Biochemist: The target is a protease from Corallococcus: MFVLLALGLGSAGCSAPNHQPIIHAGPRPLGSPSTPGGLKFEEGTVIQLQLEVTDEDNDEIFYRWSQQPPNPAGVFSDPHTATPTWTVPAPPDDPNQSILLYVEVEDHNGGVLVGQSPSLYILPKQQ

The starting nanobody is: EVQLVESGGGLVQPGGSLTLSCAASGFTFNLNYMAWYRQAPGKKRELVAGIYNGGGARYMDSVKGRFTISRDNAKNSVYLQMNSLRAEDTAVYYCATLIWEDDDQDIVWGQGTLVTVSS

Modelled complex:
Amino acid sequence: MFVLLALGLGSAGCSAPNHQPIIHAGPRPLGSPSTPGGLKFEEGTVIQLQLEVTDEDNDEIFYRWSQQPPNPAGVFSDPHTATPTWTVPAPPDDPNQSILLYVEVEDHNGGVLVGQSPSLYILPKQQ
Amino acid sequence: EVQLVESGGGLVQPGGSLTLSCAASGFTFNLNYMAWYRQAPGKKRELVAGIYNGGGARYMDSVKGRFTISRDNAKNSVYLQMNSLRAEDTAVYYCATLIWEDDDQDIVWGQGTLVTVSS
Repeated sequence: MFVLLALGLGSAGCSAPNHQPIIHAGPRPLGSPSTPGGLKFEEGTVIQLQLEVTDEDNDEIFYRWSQQPPNPAGVFSDPHTATPTWTVPAPPDDPNQSILLYVEVEDHNGGVLVGQSPSLYILPKQQ
Repeated sequence: EVQLVESGGGLVQPGGSLTLSCAASGFTFNLNYMAWYRQAPGKKRELVAGIYNGGGARYMDSVKGRFTISRDNAKNSVYLQMNSLRAEDTAVYYCATLIWEDDDQDIVWGQGTLVTVSS
């Protein structure tokens, strides 16, 4: 059951309000600049992701990372932790196709937030 | 500048249907997550449905099977089809997206459109 102060229950009533988690930074590659033009990474690079989340109620926080489009697929070290790594996949057929990383952040009794990375573009591996 | 303009709210009987629309501008629409949130009187705003840039959708449990989010990238628009409406769906519905500003990601809201479900 997820509880925001304003949420009803997904399947049952909510009697006590809960504060949803707060995203303070990220999701983005650690150390990346903020850039409206997107970020570029070479195929095979292992990117450490940055995400900072707090919950005023100290509830357990659950994470689910994903990418869009789902192909070509990179590899998350663990999509259910706050700061996994993501291994950059081979470039898509369209060289202008970006990939975005998403994280869903939810507490046991609270709301759901979604974070979205800057656009990521894949460069072929140099020889 | 980013703009989100909702429409389609109104008064409807329980069991009825409404379609909400959100026209978006000022950002690269086809690359952005779009969402519908709602806020009932005296309650905090809650995520109702979200749609990823690739078209995949997620729903809160209480609306699964009744609501459908969709997007039309050619029209820079996102929609919420609401069927089998119930009194507890009464709220102001907000279109939202996520925009990077400098080092932070901010949620950007539309003005909201009121949905009232009442017999």

Structural biologist: All structures and binding effects here are computed predictions, not laboratory measurements.

Biochemist: Numbering each chain sequentially, the first step mutates binder Tyr33 to Leu and Asn53 to Tyr. Tyr33 rests on target Tyr102 and Val114, and Asn53 meets target Leu100 and Tyr102. True or false: this favors binding.

Structural biologist: False; predicted binding is far worse, with no reliable pose. Losing the ring at 33 may matter, but neither mutation is isolated.

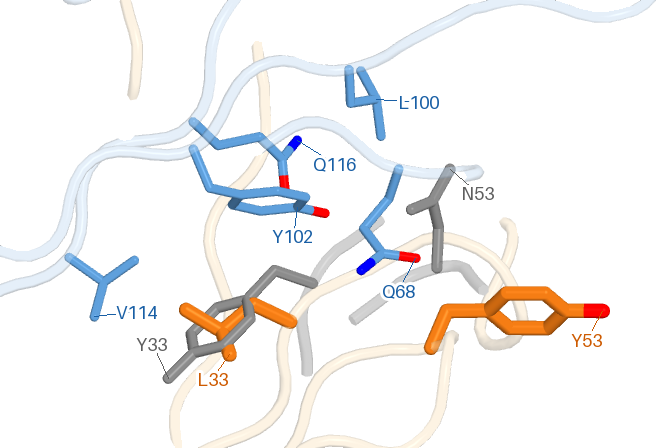
Tyr33 to Leu and Asn53 to Tyr, old side chains gray and new orange, with target Leu100, Tyr102 and Val114 in blue. Each close-up shows one of several predicted models, with close polar atoms joined by dashes; some don't hold up in repeat predictions, and the text doesn't count them.

Biochemist: Next come Tyr52 to Ala, Gly54 to His, Trp100 to Lys and Asp103 to Gln. Tyr52 lies against target Gln68 and Tyr102, while Trp100 and Asp103 both engage target Arg28. Do these weaken the interaction?

Structural biologist: Yes, greatly, in the prediction, and the binder's placement becomes uncertain. Removing aromatic packing is a plausible cause.

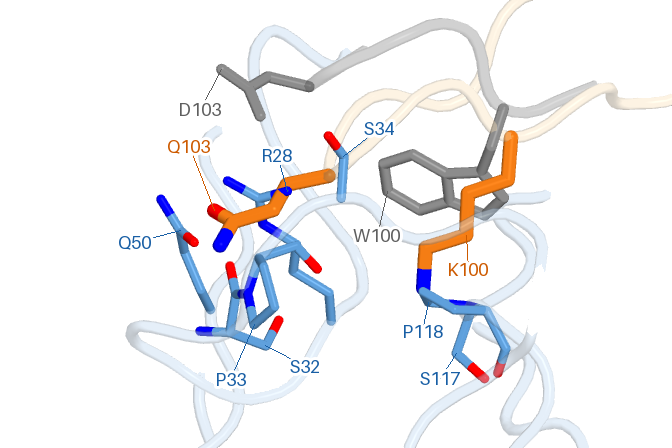
Trp100 to Lys and Asp103 to Gln, overlaid on the parent's pose, near target Arg28, Ser34 and Pro118.

Biochemist: Summarise the consequence of Arg58 to Ala, Leu98 to Ser, Trp100 to Leu and Asp102 to Asn. The originals touch target Glu104, Val114, Gly26 through Arg28, and Ser34, respectively.

Structural biologist: Reduced predicted binding. The pose shifts, the salt bridge to target Glu104 disappears, and the new leucine reaches only target Gly26 and Pro118, probably covering too little surface.

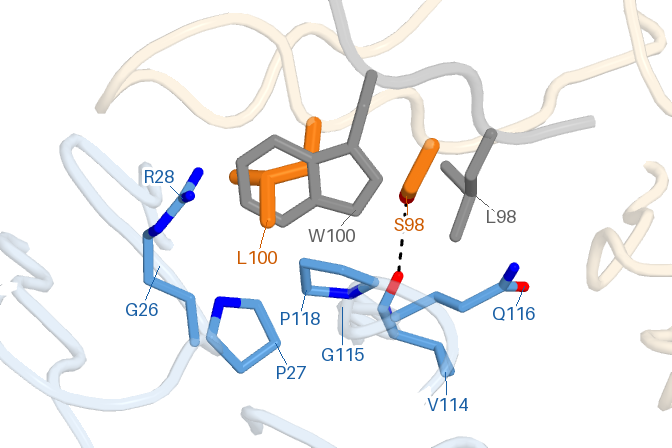
Trp100 to Leu and Leu98 to Ser, with target Gly26, Val114 and Pro118.

Biochemist: Take Asn32 to Gln, Tyr33 to Leu, Arg58 to Met and Asp102 to Leu. Asn32 grazes target Gln116; the others meet target Tyr102, Glu104 and Ser34. Is binding unchanged?

Structural biologist: No, modelled binding falls sharply, leaving no dependable structure. Leucine at 33 is again a suspect.

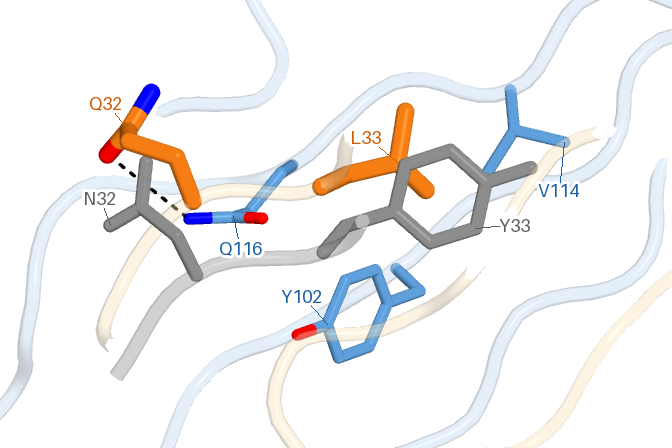
Tyr33 to Leu and Asn32 to Gln, with target Tyr102, Val114 and Gln116.

Biochemist: State how Tyr33 to Phe, Gly54 to Asn, Asp104 to Arg and Ile107 to Thr alter the interaction. Tyr33 sits on target Tyr102 and Val114; the rest make little contact.

Structural biologist: The predicted interaction is enhanced, making this the parent. In a shifted pose, Phe33 keeps the ring's contacts, Asn54 hydrogen-bonds to target Gln68, and Arg104 leans on target His24. These additions may share the credit.

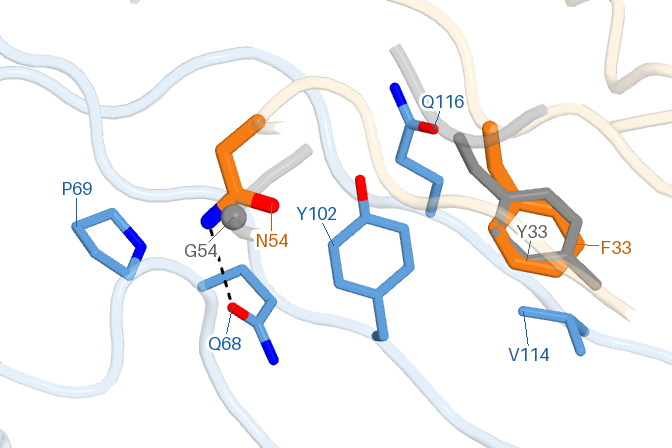
Tyr33 to Phe and Gly54 to Asn, with target Gln68, Tyr102 and Val114.

Biochemist: Binder Ala57 has no steady target partner. True or false: Ala57 to Thr favors binding.

Structural biologist: False; predicted binding is about the same. Threonine finds no partner either, and the parent stays.

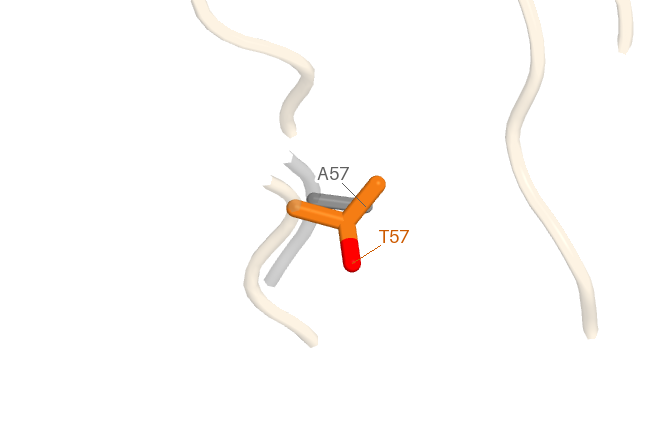
Ala57 to Thr, with no target residue close enough to draw.

Biochemist: Now Phe33 to Tyr, Asn53 to Arg, Asp103 to Pro and Gln105 to Gly. The first two touch target Tyr102; the others bond to the backbone of target Gly26 and Gln116. Does this weaken the interaction?

Structural biologist: Yes, the predicted loss is large, and no trustworthy pose emerges. Proline lacks a backbone hydrogen donor and glycine adds flexibility, so the binder's CDR3 loop may be disturbed.

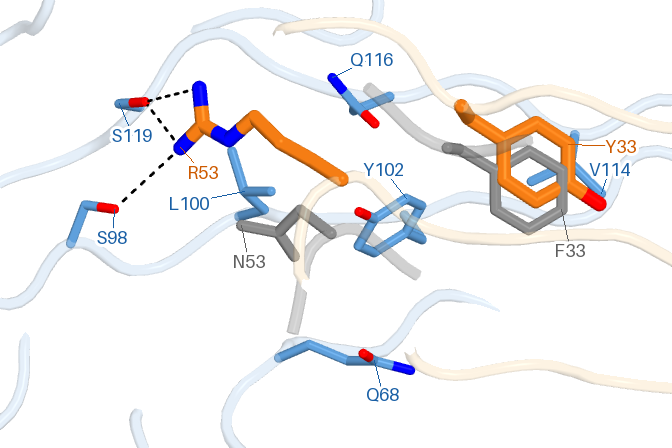
Phe33 to Tyr and Asn53 to Arg, with target Leu100, Tyr102 and Val114.

Biochemist: Binder Asp102 just brushes target Ser34. Does Asp102 to Ser leave binding unchanged?

Structural biologist: Yes, essentially, as modelled. That marginal contact goes, suggesting it contributes little. The parent keeps aspartate.

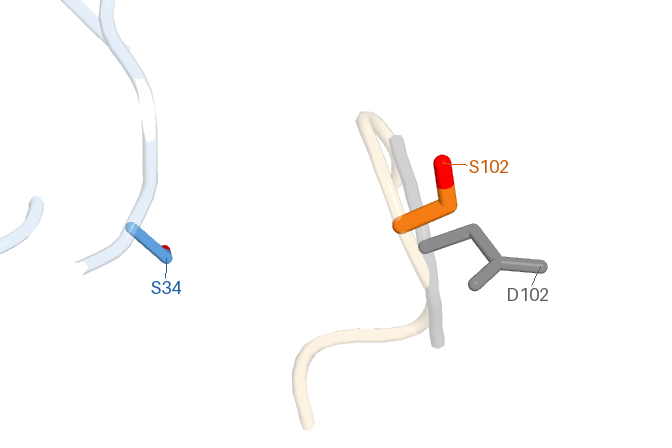
Asp102 to Ser, with target Ser34.

Biochemist: State the effect of Leu31 to Asn and Gly56 to Ile. Leu31's backbone bonds to target Gln116, while Gly56 has no lasting contact.

Structural biologist: Predicted binding is enhanced, and both carry forward. Asn31 keeps the bond, Ile56 grazes target Gln68, and binder Arg58 and Trp100 gain packing. Small adjustments may add up.

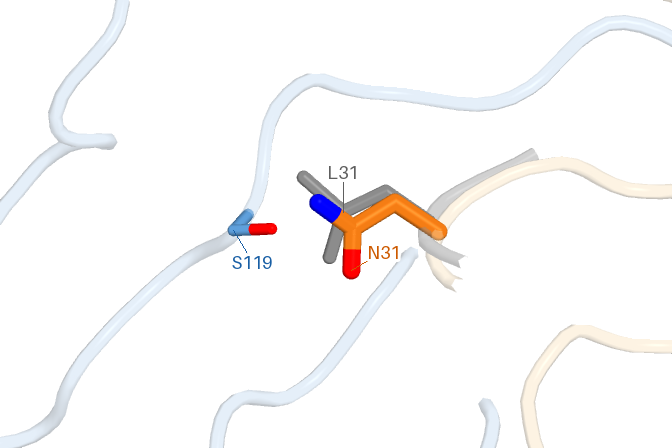
Leu31 to Asn, with target Ser119.

Biochemist: Binder Arg58 pairs with target Glu104, and Asp103 shares a backbone bond with target Gly26. How do Arg58 to Leu and Asp103 to Leu alter the interaction?

Structural biologist: It is predicted to diminish. Leu58 skims target Val114 and Leu103 settles against target Pro33 and Ser34, apparently poor compensation for the lost polar contacts.

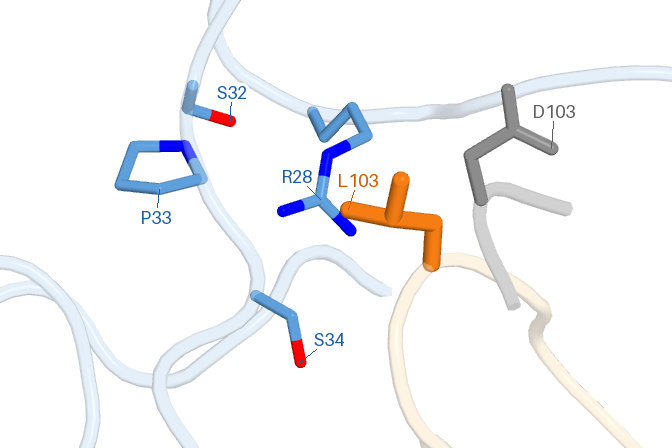
Asp103 to Leu, with target Arg28, Pro33 and Ser34.

Biochemist: Binder Tyr52 contacts target Gln68 and Tyr102, and Leu98 covers target Val114 through Gln116. True or false: Tyr52 to Phe with Leu98 to Arg favors binding.

Structural biologist: False; it is expected to disfavor binding. Phe52 keeps its partners, whereas Arg98 moves to target Ile23. A long, charged side chain probably fits poorly there.

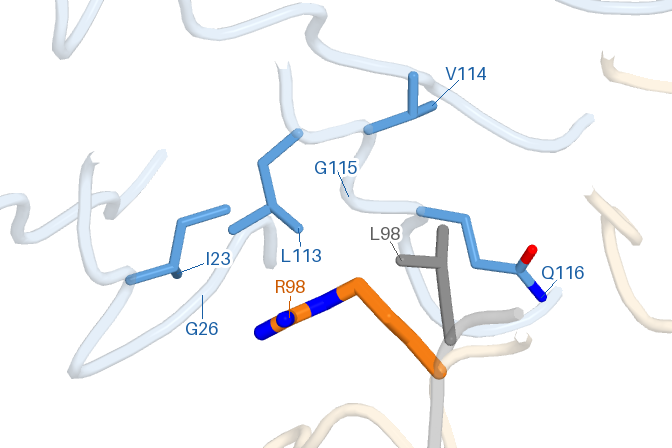
Leu98 to Arg, with target Ile23, Val114 and Gln116.

Biochemist: Consider Tyr52 to Ile, Asn54 to Gly, Ile56 to Ser and Arg104 to Asp. The first three adjoin target Gln68, and Arg104 meets target His24. Does this step weaken the interaction?

Structural biologist: Yes, computed binding is far weaker. The pose shifts, the bond to target Gln68 and contact with target His24 vanish, and binder Phe33 leaves target Tyr102. These losses likely compound.

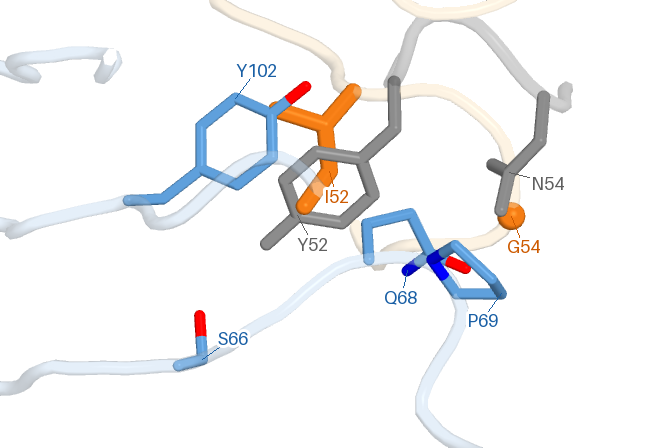
Tyr52 to Ile and Asn54 to Gly, with target Gln68 and Tyr102.

Biochemist: Summarise the consequence of Tyr52 to Thr, Asn53 to Tyr, Arg58 to Asp and Arg104 to Ser. Their present target partners include Tyr102, Leu100, Glu104 and His24, respectively.

Structural biologist: Roughly unaltered predicted binding, so the parent stands. With the pose shifted, Tyr53 lies against target Gln68, Leu100 and Tyr102 and bonds to target Gln97 and Ser98. That may offset placing binder Asp58 near the like charge of target Glu104.

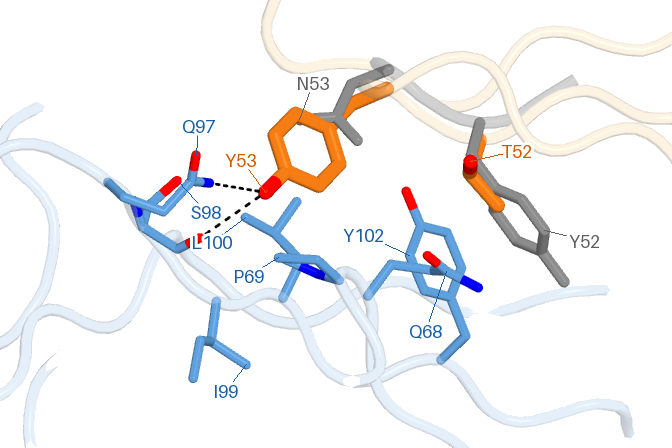
Asn53 to Tyr and Tyr52 to Thr, with target Gln68, Gln97, Leu100 and Tyr102.

Biochemist: Binder Leu98 lies along target Val114 through Gln116. Does Leu98 to Pro leave binding unchanged?

Structural biologist: No, predicted binding goes up, giving a new parent. Proline touches that strand only lightly, but binder Trp100 and Lys44 gain bonds to the backbone of target Gln116 and His19. It may help by shaping CDR3.

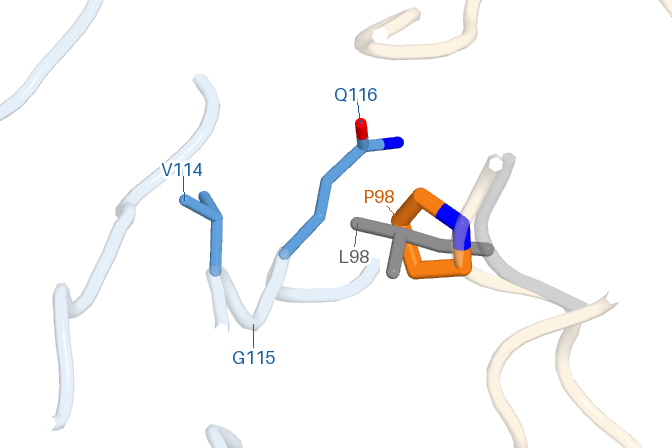
Leu98 to Pro, with target Val114, Gly115 and Gln116.

Biochemist: Next are Asn31 to His, Arg58 to Gln, Pro98 to Phe and Gln105 to Phe. Arg58 pairs with target Glu104; the others border target Gln116. True or false: these favor binding.

Structural biologist: False; expected binding is much poorer, with no credible arrangement to inspect. Crowding around target Gln116 and losing the salt bridge are possible causes.

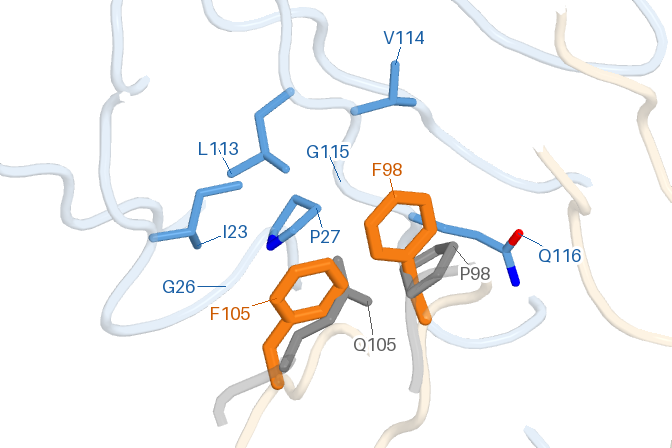
Gln105 to Phe and Pro98 to Phe, with target Ile23, Val114 and Gln116.

Biochemist: Binder Asn54 hydrogen-bonds to target Gln68. Does Asn54 to Glu weaken the interaction?

Structural biologist: Yes, it weakens in the prediction. Glutamate loses that bond and scarcely reaches target Pro69 and Gln97. The shorter, neutral amide seems the better match.

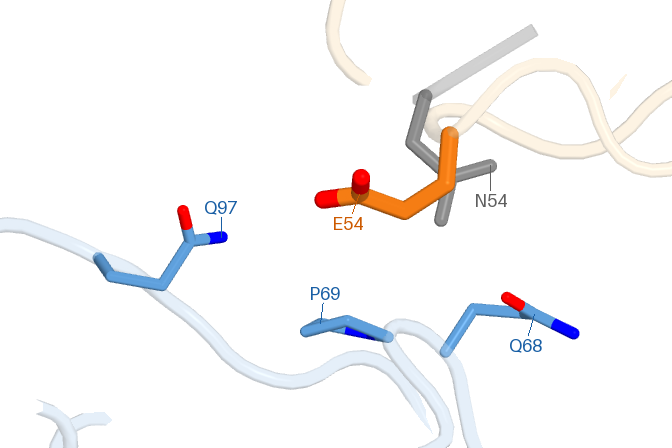
Asn54 to Glu, with target Gln68, Pro69 and Gln97.

Biochemist: Summarise the effect of Asn32 to His and Phe33 to Tyr. Asn32 brushes target Gln116, and Phe33 rests on target Tyr102 and Val114.

Structural biologist: Essentially unaltered predicted binding, so neither is kept. Both preserve their contacts, suggesting room for the hydroxyl, although binder Lys44 loses salt bridges to target Asp57 and Asp59.

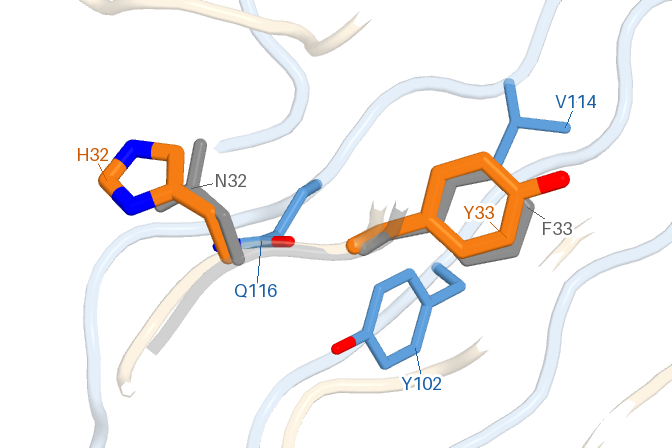
Phe33 to Tyr and Asn32 to His, with target Tyr102, Val114 and Gln116.

Biochemist: At that same patch of target Tyr102 and Val114, does Phe33 to Trp leave binding unchanged?

Structural biologist: Yes, about unchanged as modelled. Trp33 keeps target Val114 but loses target Tyr102, perhaps balanced by new contacts such as binder Asn31 with target Ser119.

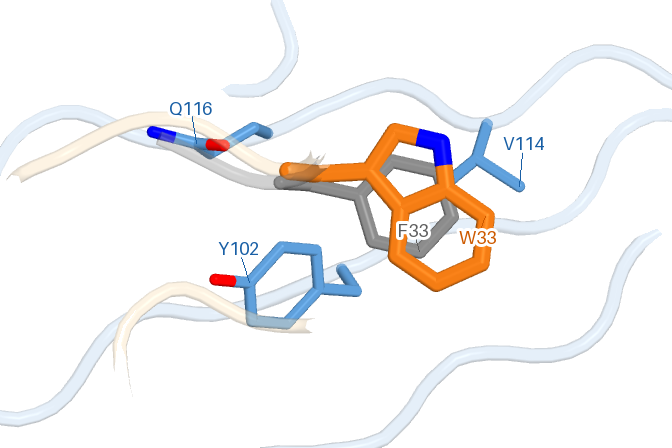
Phe33 to Trp, with target Tyr102, Val114 and Gln116.

Biochemist: Which design comes out best?

Structural biologist: The parent carrying Leu31 to Asn, Tyr33 to Phe, Gly54 to Asn, Gly56 to Ile, Leu98 to Pro, Asp104 to Arg and Ile107 to Thr. Its interface is confidently modelled, and its predicted binding is far better than the starting design's. Its sequence is: EVQLVESGGGLVQPGGSLTLSCAASGFTFNNNFMAWYRQAPGKKRELVAGIYNNGIARYMDSVKGRFTISRDNAKNSVYLQMNSLRAEDTAVYYCATPIWEDDRQDTVWGQGTLVTVSS

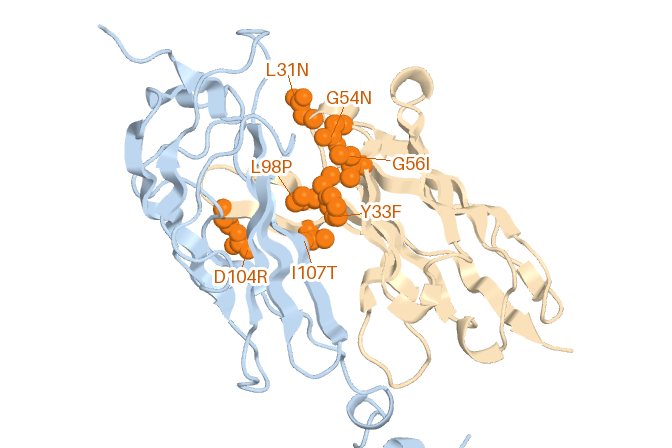
The whole final complex, target pale blue and binder pale orange, with side chains that differ from the start as orange spheres.

Biochemist: What does this target want from a binder?

Structural biologist: The predictions favor an aromatic ring at binder position 33 against target Val114, and tryptophan at 100 spanning the target loops around Pro27 and Pro118. Single mutations give the clearest evidence: proline beats leucine at 98, and asparagine beats glutamate at 54, facing target Gln68.

Around these, binder Asn31, Phe33, Trp100 and Gln105 hydrogen-bond with target Gln116, and binder Tyr52 covers target Gln68 and Tyr102. Binder Arg58 pairs with target Glu104, though it and Tyr52 are replaceable in one combination that includes Tyr53. The framework contributes too, with binder Lys44 among target aspartates, and binder Leu47 and Trp109 on target Val112 and Leu113.

The predictions discourage leucine at binder position 33, smaller or charged replacements for Trp100, serine, arginine or phenylalanine at 98, and replacing Asp103 or Gln105. Those warnings come from combined mutations, so individual blame remains uncertain.